Researcher: The target is a YqaH family protein from Bacillus: MNLDKFLKNDREKAEELLKATHALVIESMLKAWIDKDYTACVKHAALIISHCQDLKRMETCKALQETLDALSEKEISRLGRGDLNQIK
The starting binder is an antibody Fv: VH: QVQLVQSGAEVRKPGASVTVSCKTSGYTFTGSNIVWVRQAPGQGLEWMGVIIPLVGVSYFAQKFKGRVTLTRDTSTSTVFMELSSLRSDDTAIYYCARKDYYFKDGQWISYIDFWGQGTLVTVSS VL: DIVMTQSPLSLPVTPGEAASISCRSSQSLLLFGGPTLLDWYLQKPGQSPQLLIYLVSNRFTGVPHRFSGSGSGTEFTLKISRVEAEDVGVYYCMQSLYSYTFGQGTKVEIK

This is the structural model for those sequences.
Amino acid sequence: MNLDKFLKNDREKAEELLKATHALVIESMLKAWIDKDYTACVKHAALIISHCQDLKRMETCKALQETLDALSEKEISRLGRGDLNQIK
Amino acid sequence: QVQLVQSGAEVRKPGASVTVSCKTSGYTFTGSNIVWVRQAPGQGLEWMGVIIPLVGVSYFAQKFKGRVTLTRDTSTSTVFMELSSLRSDDTAIYYCARKDYYFKDGQWISYIDFWGQGTLVTVSS
Amino acid sequence: DIVMTQSPLSLPVTPGEAASISCRSSQSLLLFGGPTLLDWYLQKPGQSPQLLIYLVSNRFTGVPHRFSGSGSGTEFTLKISRVEAEDVGVYYCMQSLYSYTFGQGTKVEIK
Repeated sequence: MNLDKFLKNDREKAEELLKATHALVIESMLKAWIDKDYTACVKHAALIISHCQDLKRMETCKALQETLDALSEKEISRLGRGDLNQIK
Repeated sequence: QVQLVQSGAEVRKPGASVTVSCKTSGYTFTGSNIVWVRQAPGQGLEWMGVIIPLVGVSYFAQKFKGRVTLTRDTSTSTVFMELSSLRSDDTAIYYCARKDYYFKDGQWISYIDFWGQGTLVTVSS
Repeated sequence: DIVMTQSPLSLPVTPGEAASISCRSSQSLLLFGGPTLLDWYLQKPGQSPQLLIYLVSNRFTGVPHRFSGSGSGTEFTLKISRVEAEDVGVYYCMQSLYSYTFGQGTKVEIK
């Protein structure tokens, strides 16, 4: 499973959500749809949306951390050259 | 080491209910599903239902709708199967098994890889 | 529900010979745009079922290479290239597209 989109501390939860969301789609939502059980469809869709929002937030956290790491690396490089001028 | 350990054999009269437990260990309980399969004496395998432990959602074979209930207790990593309104033809070995899902090479892979030891439920009239 | 039909239901074999088990589904097992959801299980005498082949042709971990699966659409085959004594038991195909169903089972015995 490709978990590189997530911070290391998020990977266990992200994997759990990915697996549960896939099962909700294939095992529960598809069956509810075939059975025309629209009440169940609404309940399953709400859970799927909630899980996808959590996954999206985790991806955003990873992307933000990568940006912060790159900015910190650039600042450290500048200071290592003895340059006291501010970088902005 | 993944293990599914089931509760012991049960004897019931027709019309009663039975609960079989399935305690899991060696993996993240909420990261996989639990399916239930039964086997009557001298007969083949028959799927009963599946539970998604993370959310407690269950889905059943049509034959068992209204008679089977699947629940879980995440604090003990245990799934429970209750079968009600028992009949003599419900005499069977009942198995729990883990269904896992993996995303690999652009595709979802799924399979049932670990099985409990089975629980004999005898319904005598 | 999707009906799974196996043949033969009984298969006596001489050790070292090949065995072939067929499985037919009442409808295609292809998940829309994805895999074909057909698995094979072995139940040895007195044991719980064990996974052999998943998604038509993939051997599960630790399954000997003498086991192979093939097929597509509605017709599937499990082959054992050289049957050994430890291969005795009942073989089941199973579909998991929805409402999981097993074939009737094929009892493999040494004669």
Where do they meet?

Modeller: On a mostly helical surface. Heavy CDR2 covers target Ala20, Ala23, Leu24 and Leu47, heavy CDR3 forms salt bridges with target Lys19 and Glu27, and the light chain reaches target Ile26, Glu27 and Ile34. Numbering runs sequentially along each chain, without an antibody scheme. All structures and binding outcomes here are computed, not measured.

Researcher: The first design changes heavy leucine 54 to glycine and heavy valine 57 to isoleucine. The leucine rests on target Glu16 and Ala20, the valine on Leu24 and His44. Is binding poorer, as my colleague thinks?

Modeller: No, predicted binding is comparable, so the start remains the running best. The glycine has no lasting contact, while the isoleucine meets target His44 and Leu47, possibly offsetting the loss.

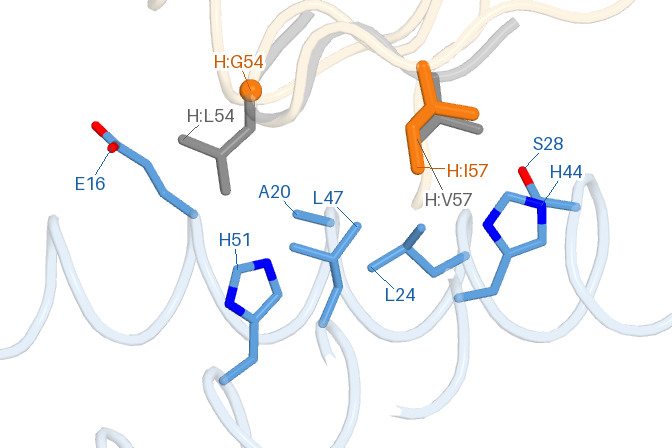
Heavy leucine 54 to glycine and valine 57 to isoleucine near target Glu16, Ala20, His44 and Leu47, with old side chains gray, new ones orange and target residues blue. Only one of the repeated predictions is pictured each time, with dashes for its possible hydrogen bonds; the text follows the consensus of the predictions, so the two can differ.

Researcher: Heavy Tyr59 lies against target Lys31, and heavy Phe103 against Met1. Does changing tyrosine 59 to histidine and phenylalanine 103 to isoleucine weaken or strengthen the grip?

Modeller: It strengthens the predicted grip, and both changes carry forward. The histidine touches target Glu27 as well as Lys31. The isoleucine keeps the contact with target Met1 and adds a hydrogen bond between their backbones. Smaller side chains may let the loops settle better, but neither change can take sole credit.

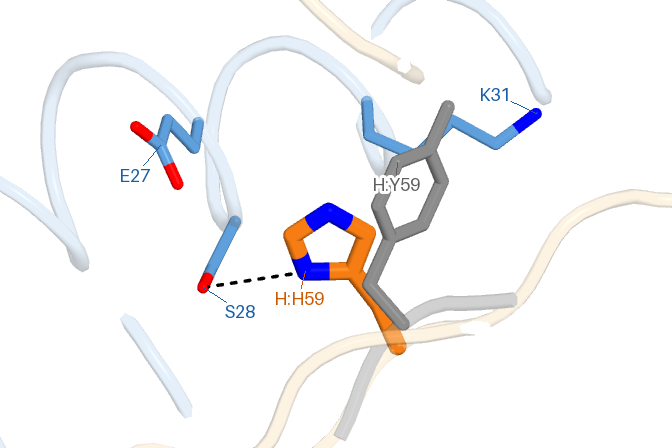
Heavy tyrosine 59 to histidine, with target Glu27, Ser28 and Lys31.

Researcher: Heavy Gly31, in CDR1, only grazes target Glu16 and Lys19. What happens on changing glycine 31 to aspartate?

Modeller: Predicted binding falls sharply, and the change is dropped. No reliable bound arrangement emerges, so there are no new contacts to interpret. Repulsion between the aspartate and target Glu16 is one plausible cause.

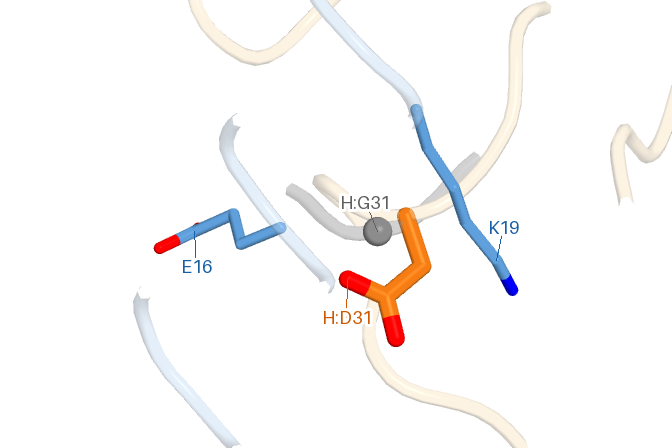
Heavy glycine 31 to aspartate, with target Glu16 and Lys19.

Researcher: Heavy Trp108 spans target Met1, Leu18, Lys19 and His22, hydrogen bonding to the last, while light Leu97 skims target Leu30. Does changing tryptophan 108 to lysine and leucine 97 to isoleucine improve complementarity?

Modeller: No, modelled binding is about the same, and neither is kept. The lysine touches only target His22, and the isoleucine brushes Ile26 and Glu27. The contacts do not explain why losing the broad ring costs so little.

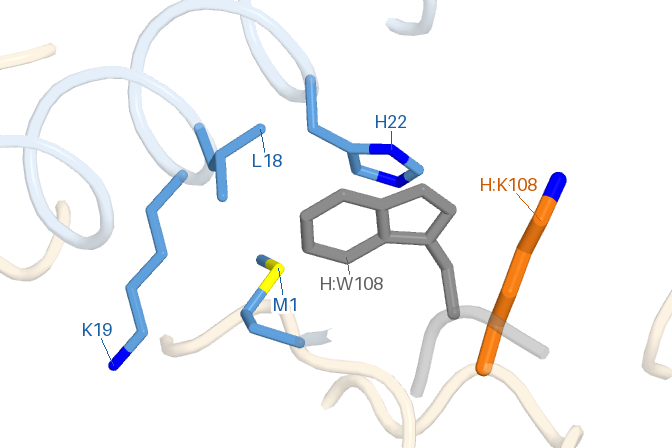
Heavy tryptophan 108 to lysine, with target Met1, Leu18, Lys19 and His22.

Researcher: Heavy His59 sits against target Glu27 and Lys31. Which way does binding move with histidine 59 to aspartate?

Modeller: Neither way in the prediction, so histidine stays. The aspartate forms a salt bridge with target Lys31, but both this position and light Tyr100 stop packing against target Glu27. The gain and losses may cancel.

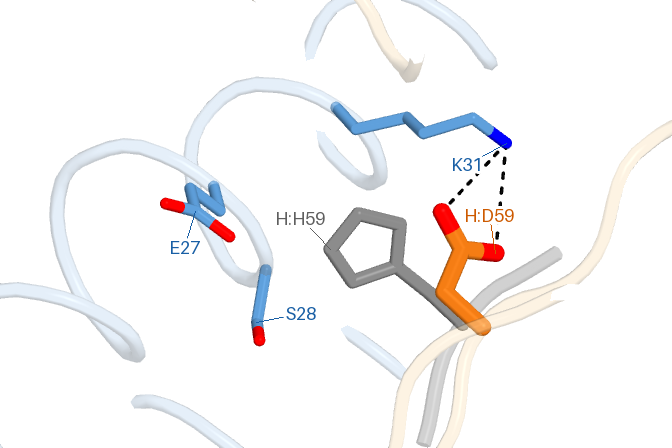
Heavy histidine 59 to aspartate, with target Glu27, Ser28 and Lys31.

Researcher: Heavy Val55 contacts target Leu47, and light Tyr98 contacts target Ile34. My colleague expects valine 55 to histidine with tyrosine 98 to arginine to bind more poorly than the running best. Is that so?

Modeller: Yes, predicted binding is weaker, and the pair is discarded. The histidine meets target Leu24 and hydrogen bonds to His51, and the arginine still reaches Ile34. However, heavy Ile52 loses target Ala20, and heavy Leu54 loses target Leu17. More polar side chains may suit these nonpolar surfaces less well, though either change could be responsible.

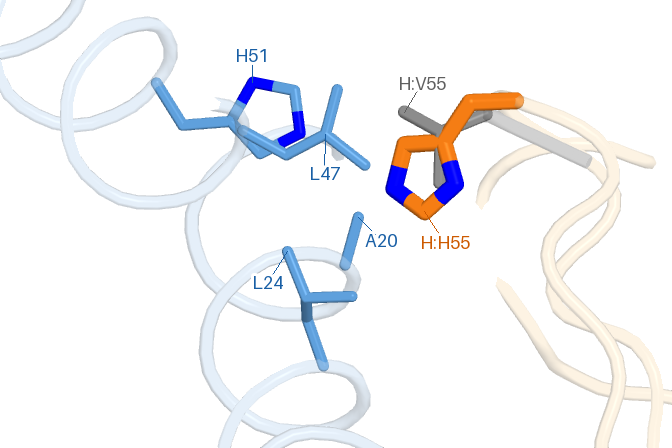
Heavy valine 55 to histidine, with target Leu24, Leu47 and His51.

Researcher: Heavy Tyr101 lies along target Lys19, His22, Ala23 and Glu27, hydrogen bonding to that glutamate. Does tyrosine 101 to asparagine, with light tyrosine 98 to isoleucine at the target Ile34 contact, tighten or loosen the grip?

Modeller: It loosens the modelled grip, so both tyrosines stay. The isoleucine keeps target Ile34, but the asparagine holds only His22, and heavy CDR2 loses some packing. Asparagine is probably too short to replace the ring and its hydroxyl. Still, this design and the previous one both remove light Tyr98, which may also matter.

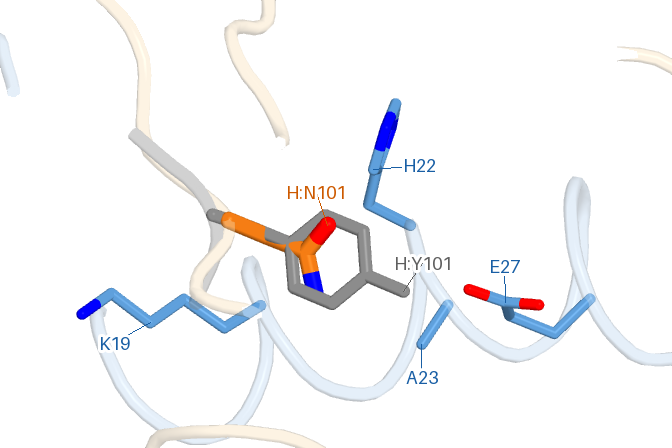
Heavy tyrosine 101 to asparagine, with target Lys19, His22, Ala23 and Glu27.

Researcher: Heavy Thr28 scarcely reaches target Glu12 and Glu16, and heavy Asn33 just brushes target Ala23. What happens with threonine 28 to asparagine and asparagine 33 to proline?

Modeller: Predicted binding goes up, making this the running best. Heavy Asn28 hydrogen bonds to target Glu16 and packs against it, joined by heavy Thr30, while the proline settles on target Ala23. Pairing a hydrogen bond donor with an acid and a nonpolar ring with a methyl group could both help, despite some lost heavy CDR2 contacts.

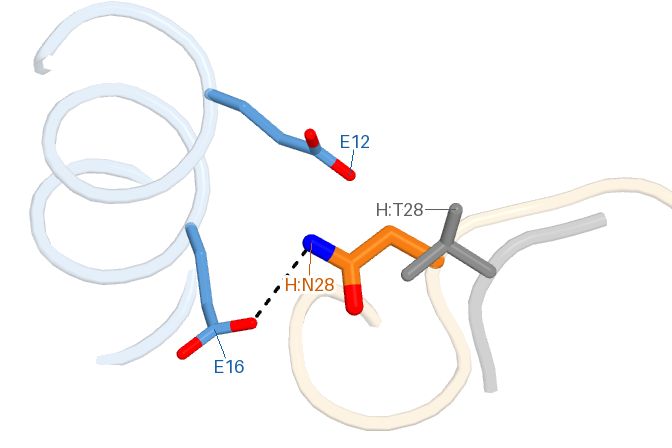
Heavy threonine 28 to asparagine, with target Glu12 and Glu16.

Researcher: Light Ser99, in CDR3, makes only glancing contact with target Lys31. Does serine 99 to threonine improve the fit?

Modeller: Yes, computed binding improves, and the change joins the running best. Threonine rests against target Lys31, probably because its extra methyl can meet the lysine's hydrocarbon stem. Heavy Tyr101 also gains packing against target Glu27. The improvement comes even though heavy His59 loses a hydrogen bond to target Ser28 and heavy Lys65, in the framework, approaches the like charge of target Lys31.

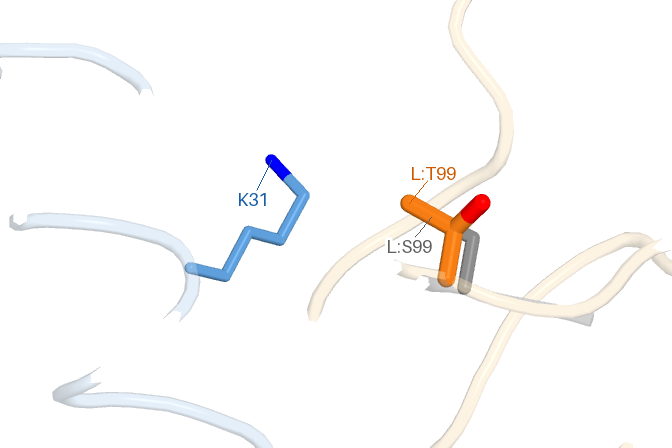
Light serine 99 to threonine, with target Lys31.

Researcher: Heavy Lys104, in CDR3, has no persistent target contact. In which direction does lysine 104 to glycine take binding?

Modeller: Downward, by prediction, so lysine stays. Glycine makes no lasting contact either, but heavy Tyr101 loses packing against target Glu27, and heavy Trp108 against target Lys19. Any effect seems indirect, perhaps a loosening of the loop that depends on the surrounding residues.

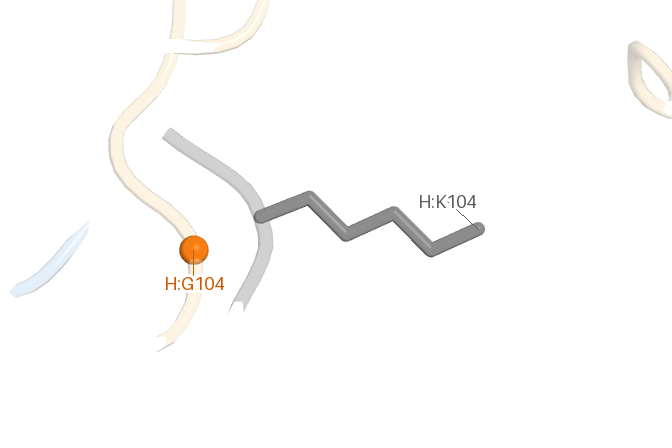
Heavy lysine 104 to glycine, with no target residue near enough to draw.

Researcher: Now heavy lysine 104 to glycine comes with heavy isoleucine 103 to phenylalanine. In the running best, the isoleucine only grazes target Met1. Is my colleague justified in expecting poorer binding?

Modeller: No, predicted binding is comparable, and the running best stands. The phenylalanine lies against target Met1, while the glycine stays clear. The neighbouring packing survives this time, suggesting that the cost of glycine depends on context.

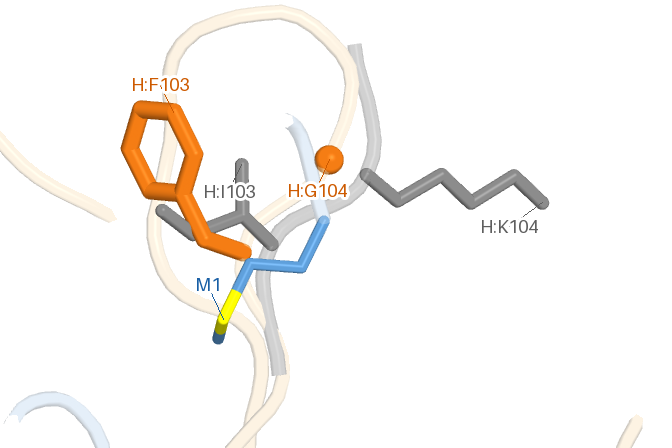
Heavy isoleucine 103 to phenylalanine and lysine 104 to glycine, with target Met1.

Researcher: Does heavy isoleucine 103 to phenylalanine alone, at that faint contact with target Met1, weaken or strengthen the grip?

Modeller: Neither, the modelled grip is essentially unchanged, and isoleucine stays. Phenylalanine packs against target Met1, and their backbones hydrogen bond. That methionine lies in a loop at the chain's end, where closer contact may be worth little.

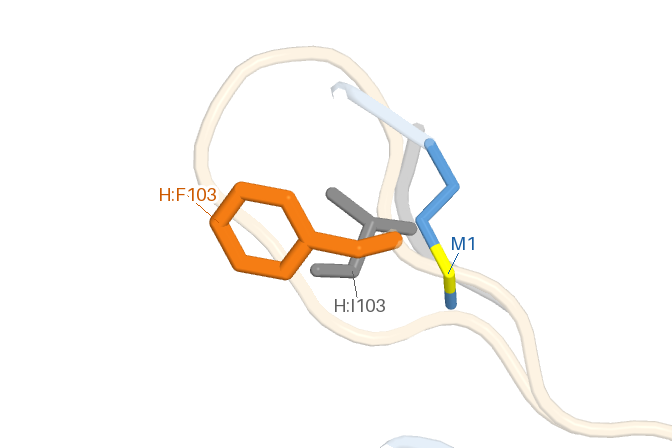
Heavy isoleucine 103 to phenylalanine, with target Met1.

Researcher: Heavy Pro33 rests on target Ala23, while heavy Lys104 has no steady partner. What happens with proline 33 to threonine and lysine 104 to glycine?

Modeller: Binding is expected to stay put, and neither is adopted. Threonine only skims target Ala23, and glycine remains out of contact. Heavy Tyr101 and light Tyr100 lose packing against target Glu27, but the heavy tyrosine gains packing and a backbone hydrogen bond with target Lys19, which may compensate.

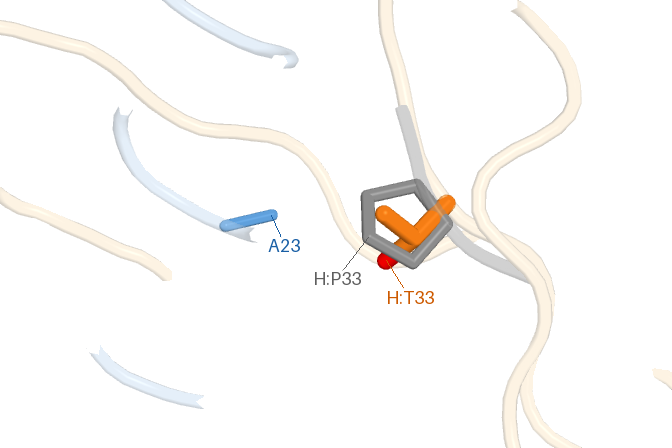
Heavy proline 33 to threonine, with target Ala23.

Researcher: Heavy His59 touches target Glu27 and Lys31 and hydrogen bonds to the glutamate's backbone. Heavy Asp100 forms a salt bridge with target Lys19. Does histidine 59 to asparagine with aspartate 100 to glutamate improve complementarity?

Modeller: No, computed binding is about level, so the running best holds. Asparagine keeps the backbone bond and the target Lys31 contact, and trades packing against Glu27 for a hydrogen bond to Ser28. Glutamate preserves the salt bridge. Both seem to do much the same job as their predecessors.

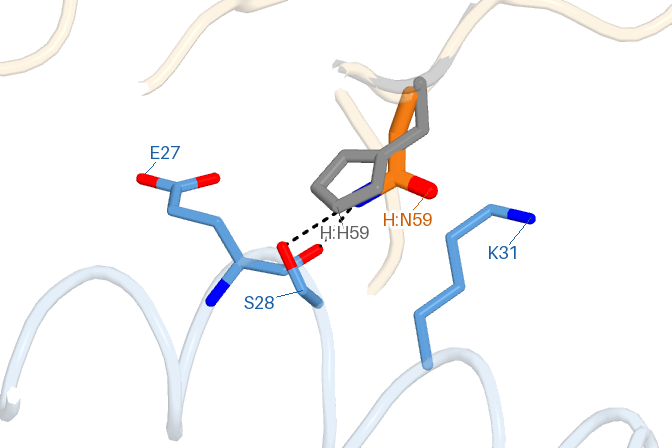
Heavy histidine 59 to asparagine, with target Glu27, Ser28 and Lys31.

Researcher: Heavy Ile52 covers target Ala23 and Leu24. Which way does isoleucine 52 to threonine move binding?

Modeller: Downward: predicted binding deteriorates, and isoleucine stays. Threonine touches target Ala23 and Glu27 but leaves Leu24, while heavy Leu54 and Tyr101 each lose some packing. The likely cost is reduced nonpolar contact with too little gained in return.

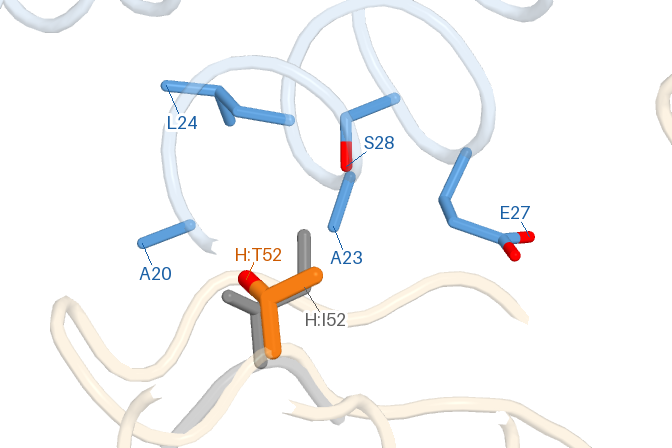
Heavy isoleucine 52 to threonine, with target Ala23, Leu24 and Glu27.

Researcher: Heavy Pro33 meets target Ala23, and heavy Leu54 meets target Glu16 and Ala20. Does proline 33 to asparagine with leucine 54 to glycine bind more poorly, as my colleague suspects?

Modeller: Yes, far more poorly in the prediction, and both are rejected. Asparagine hardly reaches target Ala23, and glycine loses the leucine's contacts. Each position tolerates replacement in another pairing, so perhaps the trouble is giving up both neighbouring contacts without compensation.

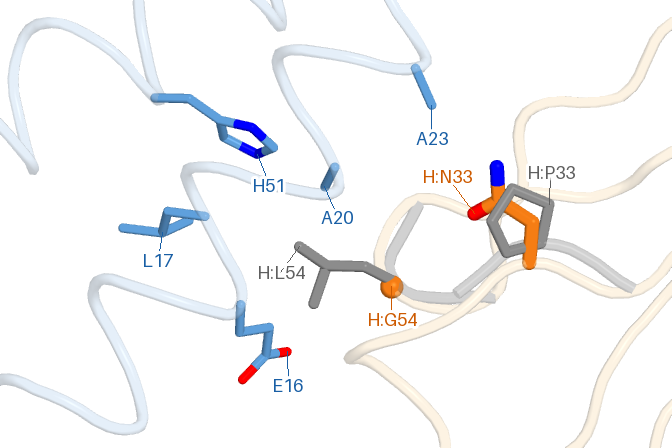
Heavy proline 33 to asparagine and leucine 54 to glycine, with target Glu16, Ala20 and Ala23.

Researcher: Heavy Gly31 brushes target Glu16, Lys19 and Ala20, and heavy Ile52 sits on target Ala23 and Leu24. Does glycine 31 to phenylalanine with isoleucine 52 to glutamine strengthen or weaken the grip?

Modeller: Neither, the predicted grip is much the same, and the pair is not kept. Phenylalanine lies across target Glu15, Glu16 and Lys19, while glutamine only grazes Ala23 and heavy Asn28 loses its hydrogen bond. The ring may repay those losses. Since it fits, aspartate's problem at heavy position 31 is more likely charge than size.

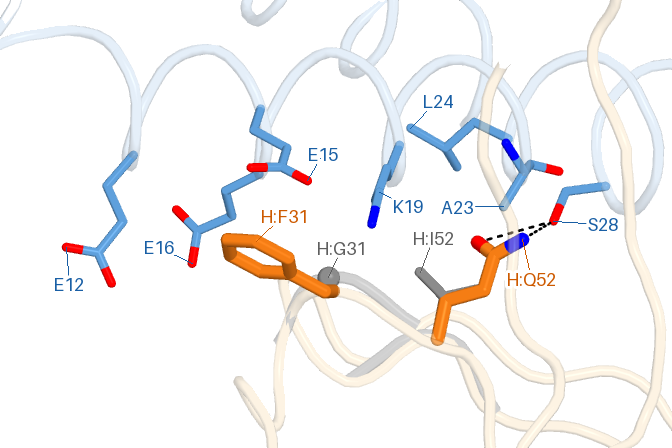
Heavy glycine 31 to phenylalanine and isoleucine 52 to glutamine, with target Glu15, Glu16, Lys19, Ala23 and Leu24.

Researcher: Which design is best overall?

Modeller: The one combining heavy threonine 28 to asparagine, asparagine 33 to proline, tyrosine 59 to histidine and phenylalanine 103 to isoleucine with light serine 99 to threonine. It is predicted to bind far better than the start, with moderate confidence in the interface.
Its sequence is: VH: QVQLVQSGAEVRKPGASVTVSCKTSGYNFTGSPIVWVRQAPGQGLEWMGVIIPLVGVSHFAQKFKGRVTLTRDTSTSTVFMELSSLRSDDTAIYYCARKDYYIKDGQWISYIDFWGQGTLVTVSS VL: DIVMTQSPLSLPVTPGEAASISCRSSQSLLLFGGPTLLDWYLQKPGQSPQLLIYLVSNRFTGVPHRFSGSGSGTEFTLKISRVEAEDVGVYYCMQSLYTYTFGQGTKVEIK

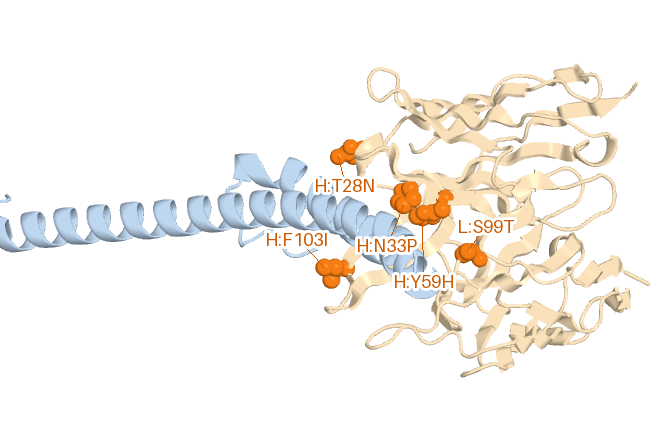
The whole final complex, with the target pale blue, the binder pale orange and side chains that differ from the start as orange spheres.

Researcher: What does this target want from a binder?

Modeller: The predictions favor nonpolar cover over target Ala20, Ala23, Leu24 and Leu47, supplied by heavy Pro33, Ile52, Leu54, Val55 and Val57. Around that patch, they favor partners for the charged residues. Target Glu16 takes hydrogen bonds from heavy Asn28 and Thr30, and target Lys19 pairs with an acid at heavy position 100. Target Glu27 is held by heavy Lys99, heavy Tyr101 and light Tyr100. Against target Lys31, threonine at light position 99 is the only gain traced to a single change.

There is latitude at heavy position 59 for histidine, aspartate or asparagine, at 103 for isoleucine or phenylalanine, and apparently at 108. The predictions argue against aspartate at heavy position 31, glycine alone at heavy 104, and replacing light Tyr98 together with heavy Val55 or Tyr101. They also favor keeping the nonpolar packing at heavy positions 33, 52 and 54 unless another contact makes up for it.